# Designing a minibinder for a Streptomyces DUF6302 protein

A tryptophan, large and aromatic, is the landmark of this site on a DUF6302 family protein from Streptomyces. Around it lie a strand, loops and the hydrophobic face of a helix.

Target sequence: MTTPTCLGTPPITLRPAREAYDYDYYRVRLADPGLLDTAAAVRIFRAPLLAVPVGGLRRGGFMSFDMLALAVAARFLLAGRPGFPDLRVRWSPYRDTCHTVEWGAPSPEWWVDDATTGRFYGYSEAAISRHLRAYSP

Starting binder, 69 residues: MSEKERRIARLDELADRAVAEARASGDPYPLDDAARRFREAVEADPDLHPTPDDMTASMLRMARELGYI

Every structure and binding outcome here is computed, not measured. Each design makes one mutation in the current lead, initially the starting binder. Mutated residues belong to the binder.

## Design 1: Asp32Glu

Does Asp32Glu compromise predicted binding?

Result: Yes. Asp32, in the binder's second helix, rests against target Met67 and Leu68 and hydrogen-bonds to the Leu68 backbone. Glutamate keeps the charge but reaches farther, and no reliable complex emerges. The extra length may be hard to accommodate in this lead.

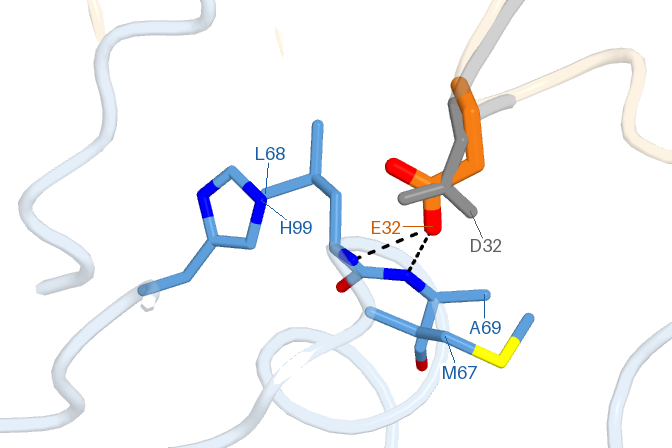
Asp32Glu near target Met67, Leu68, Ala69 and His99, with the old side chain gray, the new one orange and target residues blue. In every panel, a dashed line is a polar contact in that particular model; some don't hold up in repeat predictions, and the text doesn't count them.

## Design 2: Tyr29Asp

What is the predicted effect of Tyr29Asp?

Result: Negative. The loop residue Tyr29 lies against target Gly8 and Met67. With aspartate, the binder's placement becomes uncertain, plausibly because a small acid cannot replace the ring's broad surface.

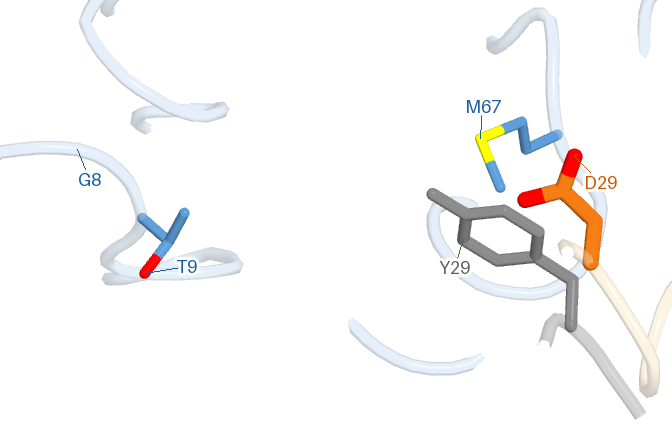
Tyr29Asp beside target Gly8, Thr9 and Met67.

## Design 3: Met59Phe

If your budget covers only predicted improvements, does Met59Phe qualify?

Result: No, modelled binding falls. From the third helix, Met59 nestles among target Leu68, Val72 and Val89. Phenylalanine is also hydrophobic but yields no dependable arrangement, suggesting that flexibility matters here.

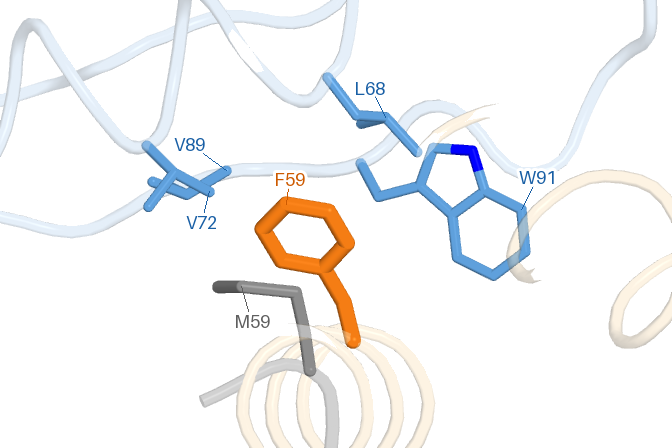
Met59Phe among target Leu68, Val72, Val89 and Trp91.

## Design 4: Asp32Met

Is Asp32Met expected to weaken binding?

Result: Yes. Methionine lacks the carboxylate that can accept a hydrogen bond from the target's Leu68 backbone, and the docking becomes doubtful. Since glutamate also falls short in this lead, length may matter alongside chemistry.

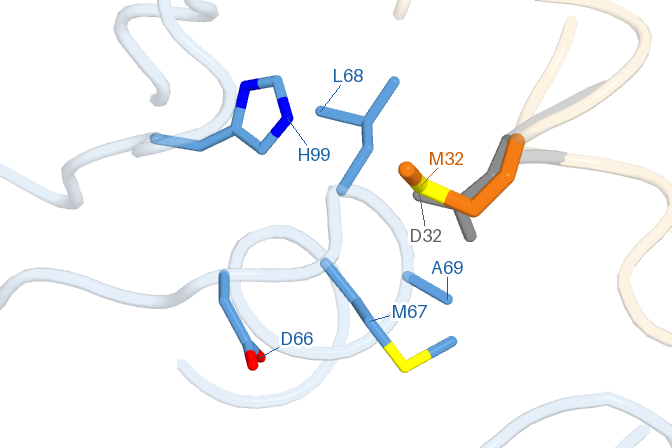
Asp32Met, laid onto the earlier design's pose, near target Met67, Leu68 and Ala69.

## Design 5: Met55Val

Which way does Met55Val move predicted binding?

Result: Down. Met55 extends from the third helix to target Trp91. Shorter, branched valine probably covers that ring less well, and the complex cannot be modelled with confidence.

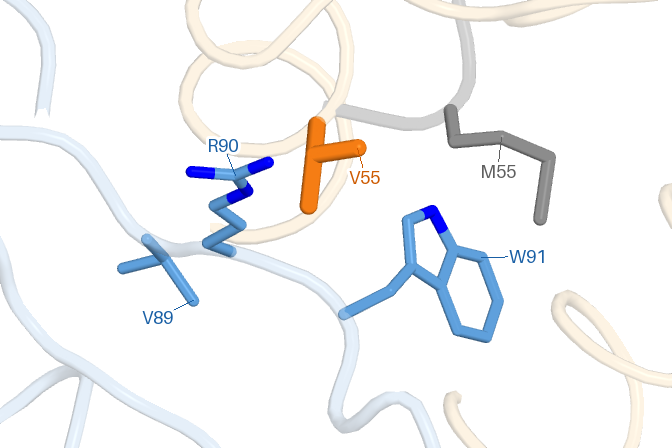
Met55Val beside target Val89, Arg90 and Trp91.

## Design 6: Ala15Val

Does Ala15Val earn a place on that budget?

Result: No, predicted binding is about flat. Neither side chain at this first-helix position makes lasting contact with the target. Elsewhere, binder Arg39 trades target Trp91 for Arg95, binder Met62 meets Trp91, and binder Leu31 leaves target Val72. The starting binder remains the current lead.

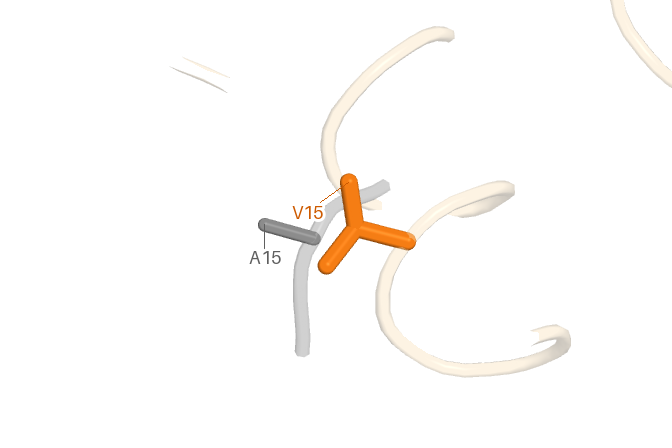
Ala15Val, with no target residue close enough to draw.

## Design 7: Leu31Val

Does Leu31Val harm modelled binding?

Result: Yes. Leu31, in the second helix, covers target Leu68, Ala69 and Val72. Valine leaves the binder without a convincing position, perhaps because it fits this hydrophobic patch less closely.

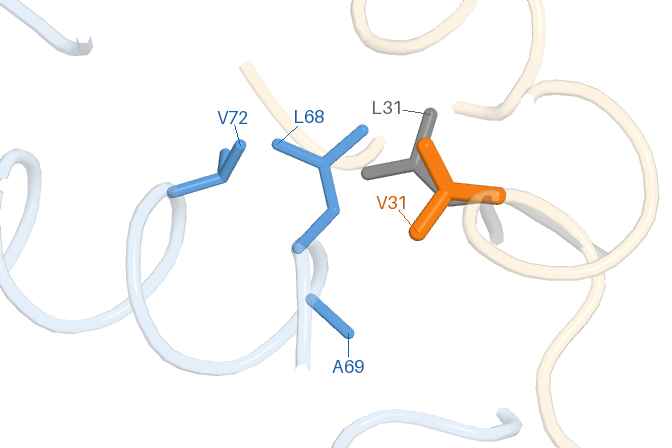
Leu31Val facing target Leu68, Ala69 and Val72.

## Design 8: Ala63Met

What is the computed effect of Ala63Met?

Result: Negative. Ala63, in the third helix, only grazes target Val72. Methionine might seem able to close the gap, yet no trustworthy complex forms. There may be too little room.

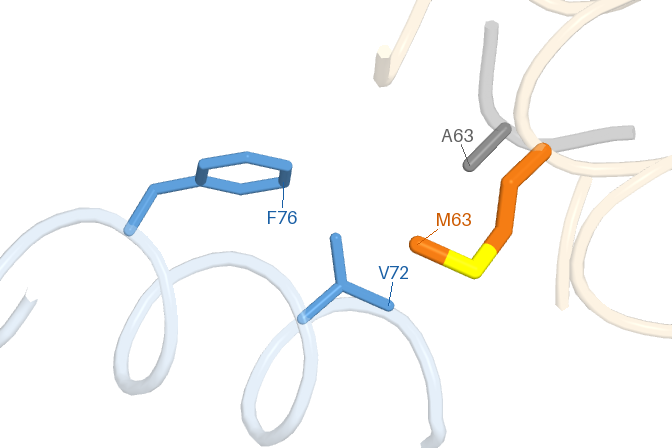
Ala63Met near target Val72 and Phe76.

## Design 9: Thr56Glu

With funds only for predicted gains, would you order Thr56Glu?

Result: Yes, modelled binding rises sharply. Thr56, in the third helix, merely brushes target Val89 and Trp91. Glutamate lies along target Arg88, hydrogen-bonds to the Val89 backbone and forms a salt bridge with Arg90, which binder Pro52 now also touches. A long acid appears well matched to this arginine-rich strand. This design becomes the current lead.

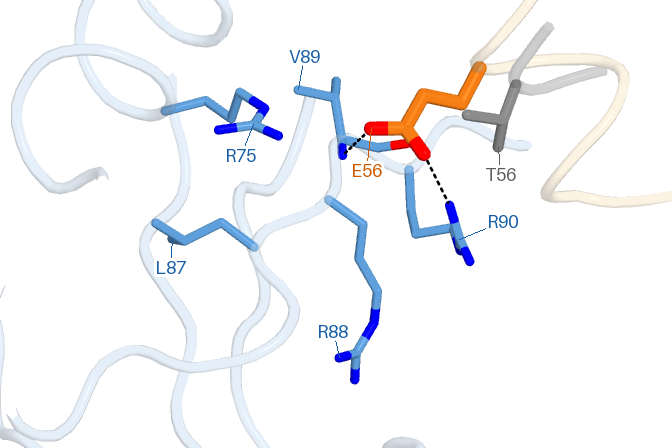
Thr56Glu beside target Arg88, Val89 and Arg90.

## Design 10: Asp32Pro

Does Asp32Pro set predicted binding back?

Result: Yes, severely. In the current lead, Asp32 hydrogen-bonds to the backbone of both target Leu68 and Ala69. Proline's side chain cannot do this and may distort the binder's helix. No reliable docking remains.

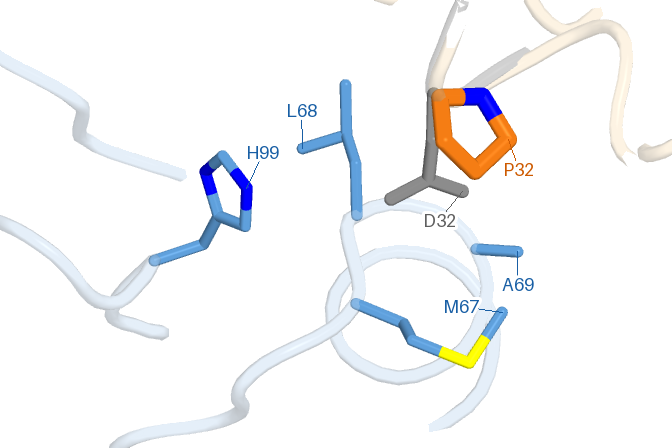
Asp32Pro, laid onto the earlier design's pose, near target Met67, Leu68 and Ala69.

## Design 11: Glu56Phe

How would you sum up the predicted effect of Glu56Phe?

Result: Strongly negative. Phenylalanine can reproduce neither the salt bridge to target Arg90 nor the side-chain hydrogen bond to the Val89 backbone, and the binder's placement turns uncertain. Glutamate's advantage over threonine therefore seems to involve more than size.

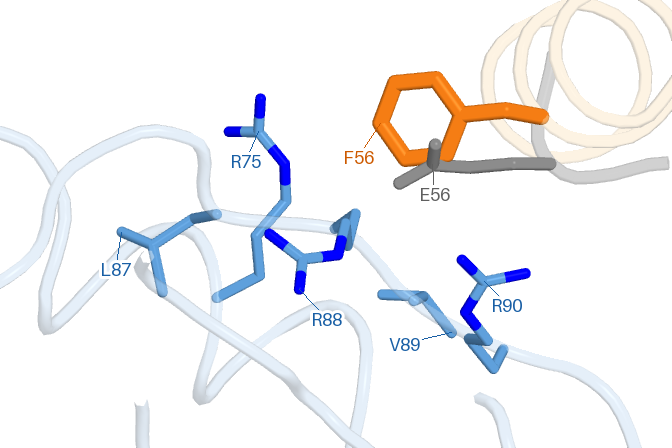
Glu56Phe beside target Arg88, Val89 and Arg90.

## Design 12: Ala35Gly

Does Ala35Gly qualify as a predicted improvement?

Result: It does. Ala35, in the second helix, presses against target Trp91, whereas glycine only skims Trp91 and Leu68. The contacts do not explain the gain, though removing the methyl group might give the ring room. The mutation joins Glu56 in the current lead.

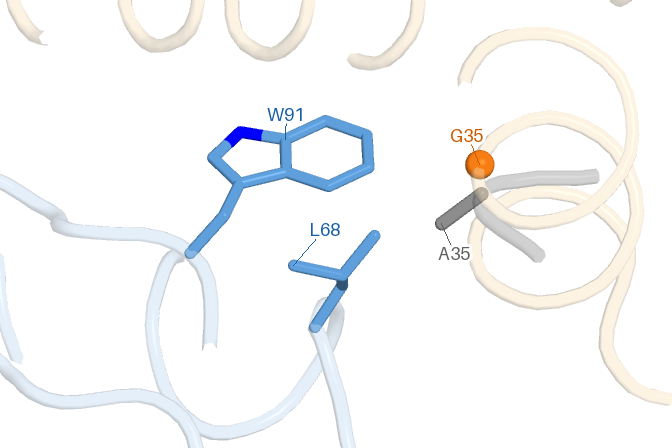
Ala35Gly near target Leu68 and Trp91.

## Design 13: Arg39Val

Is Arg39Val predicted to compromise binding?

Result: Yes, heavily. Arg39 stretches from the second helix across target Trp91 and Ser92. Valine gives no credible complex, probably because it lacks the reach to cover this surface.

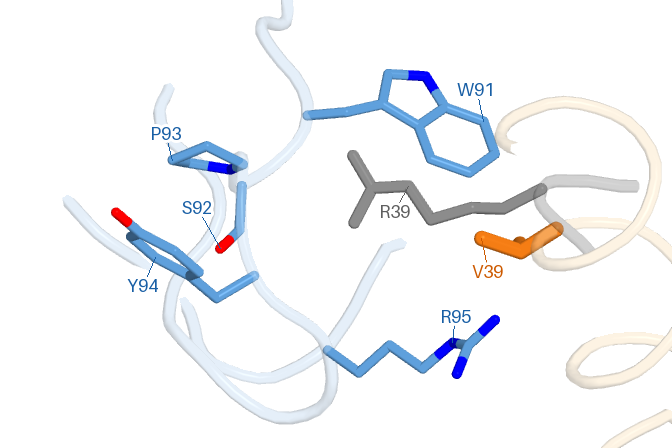
Arg39Val, laid onto the earlier design's pose, near target Trp91, Ser92 and Pro93.

## Design 14: Glu43Met

How does Glu43Met affect modelled binding?

Result: Positively. Glu43, in the second helix, forms a salt bridge with target Arg95. Methionine gives that up and settles against target Pro93 and Tyr94. Covering these rings may be worth more than a charge pair that water can compete with. The current lead now carries Met43 too.

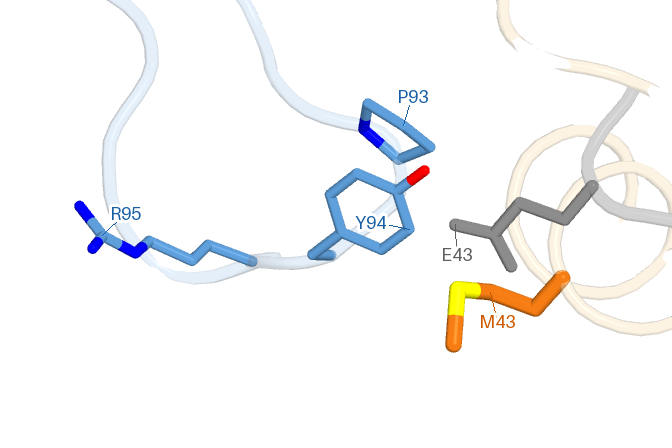
Glu43Met beside target Pro93, Tyr94 and Arg95.

## Design 15: Asp32Glu

On the current lead, does Asp32Glu merit a budget reserved for gains?

Result: No, predicted binding is roughly level. Glutamate preserves aspartate's contacts with target Met67 and Leu68 and its hydrogen bonds to the Leu68 and Ala69 backbone. Binder Arg39 gains a salt bridge with target Asp96, and binder Ala63 meets target Val72. This mutation hurts the starting binder, so the improved interface may be more forgiving. Asp32 stays.

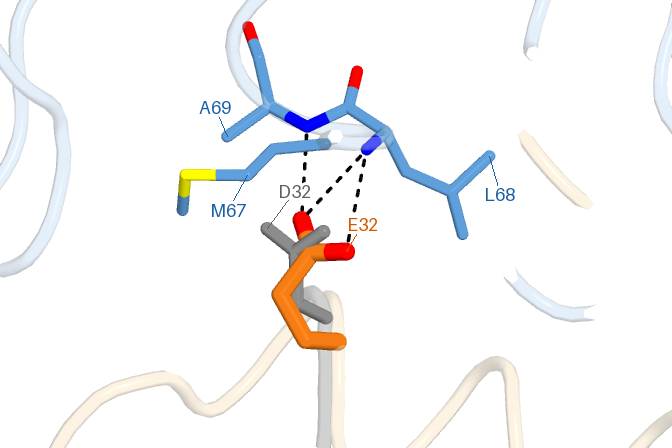
Asp32Glu near target Met67, Leu68 and Ala69.

## Design 16: Leu31Phe

Does Leu31Phe reduce expected binding?

Result: Yes. Leu31 now touches target Leu68 and Ala69, and phenylalanine keeps both while also reaching Val72. The added contact does not account for the decline. Since valine also fares worse in the starting binder, leucine's size and shape may suit the position.

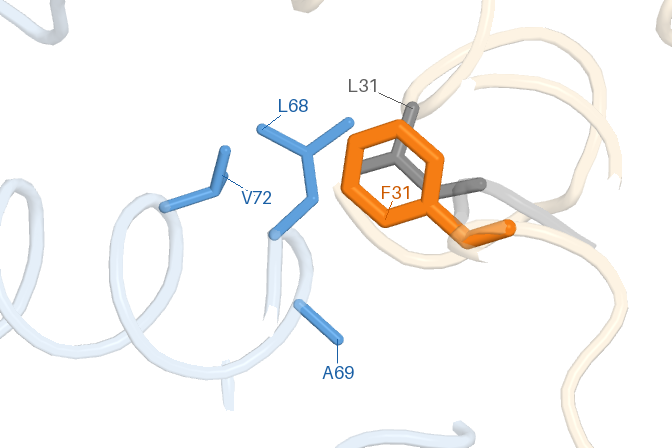
Leu31Phe facing target Leu68, Ala69 and Val72.

## What this target wants

The best design is Design 14, combining Thr56Glu, Ala35Gly and Glu43Met. Its interface is confidently modelled, and its predicted binding is far better than the starting binder's.

Final sequence: MSEKERRIARLDELADRAVAEARASGDPYPLDDAGRRFREAVMADPDLHPTPDDMEASMLRMARELGYI

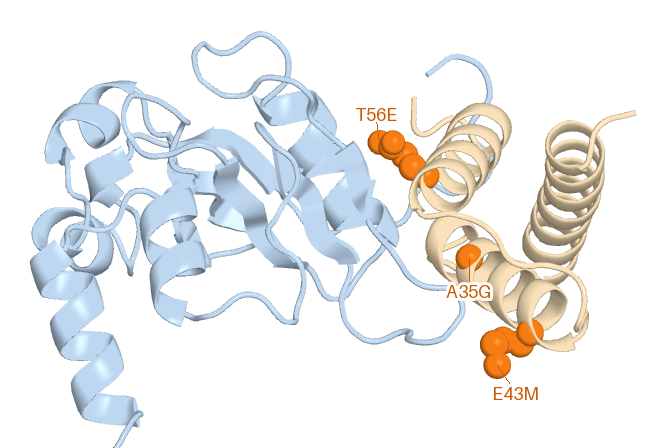
The final complex, with the target pale blue, the binder pale orange and side chains that differ from the start as orange spheres.

The predictions favor glutamate at binder position 56, engaging target Arg90 and the Val89 backbone, with binder Asp53 also pairing with Arg90. They favor an acid at position 32 to meet the backbone of target Leu68 and Ala69. Aspartate is the safer choice, as glutamate is tolerated only in the improved lead.

Around target Trp91, they favor long side chains at binder positions 39 and 55, alongside Phe38 and Met62, and glycine at 35. Binder Met43 extends this coverage to target Pro93 and Tyr94. Binder Leu31 and Met59 suit the hydrophobic patch around target Leu68, while binder Tyr29 covers target Gly8 and Met67.

The predictions discourage valine at binder positions 31, 39 and 55, phenylalanine at 31, 56 and 59, methionine at 32 and 63, proline at 32 and aspartate at 29.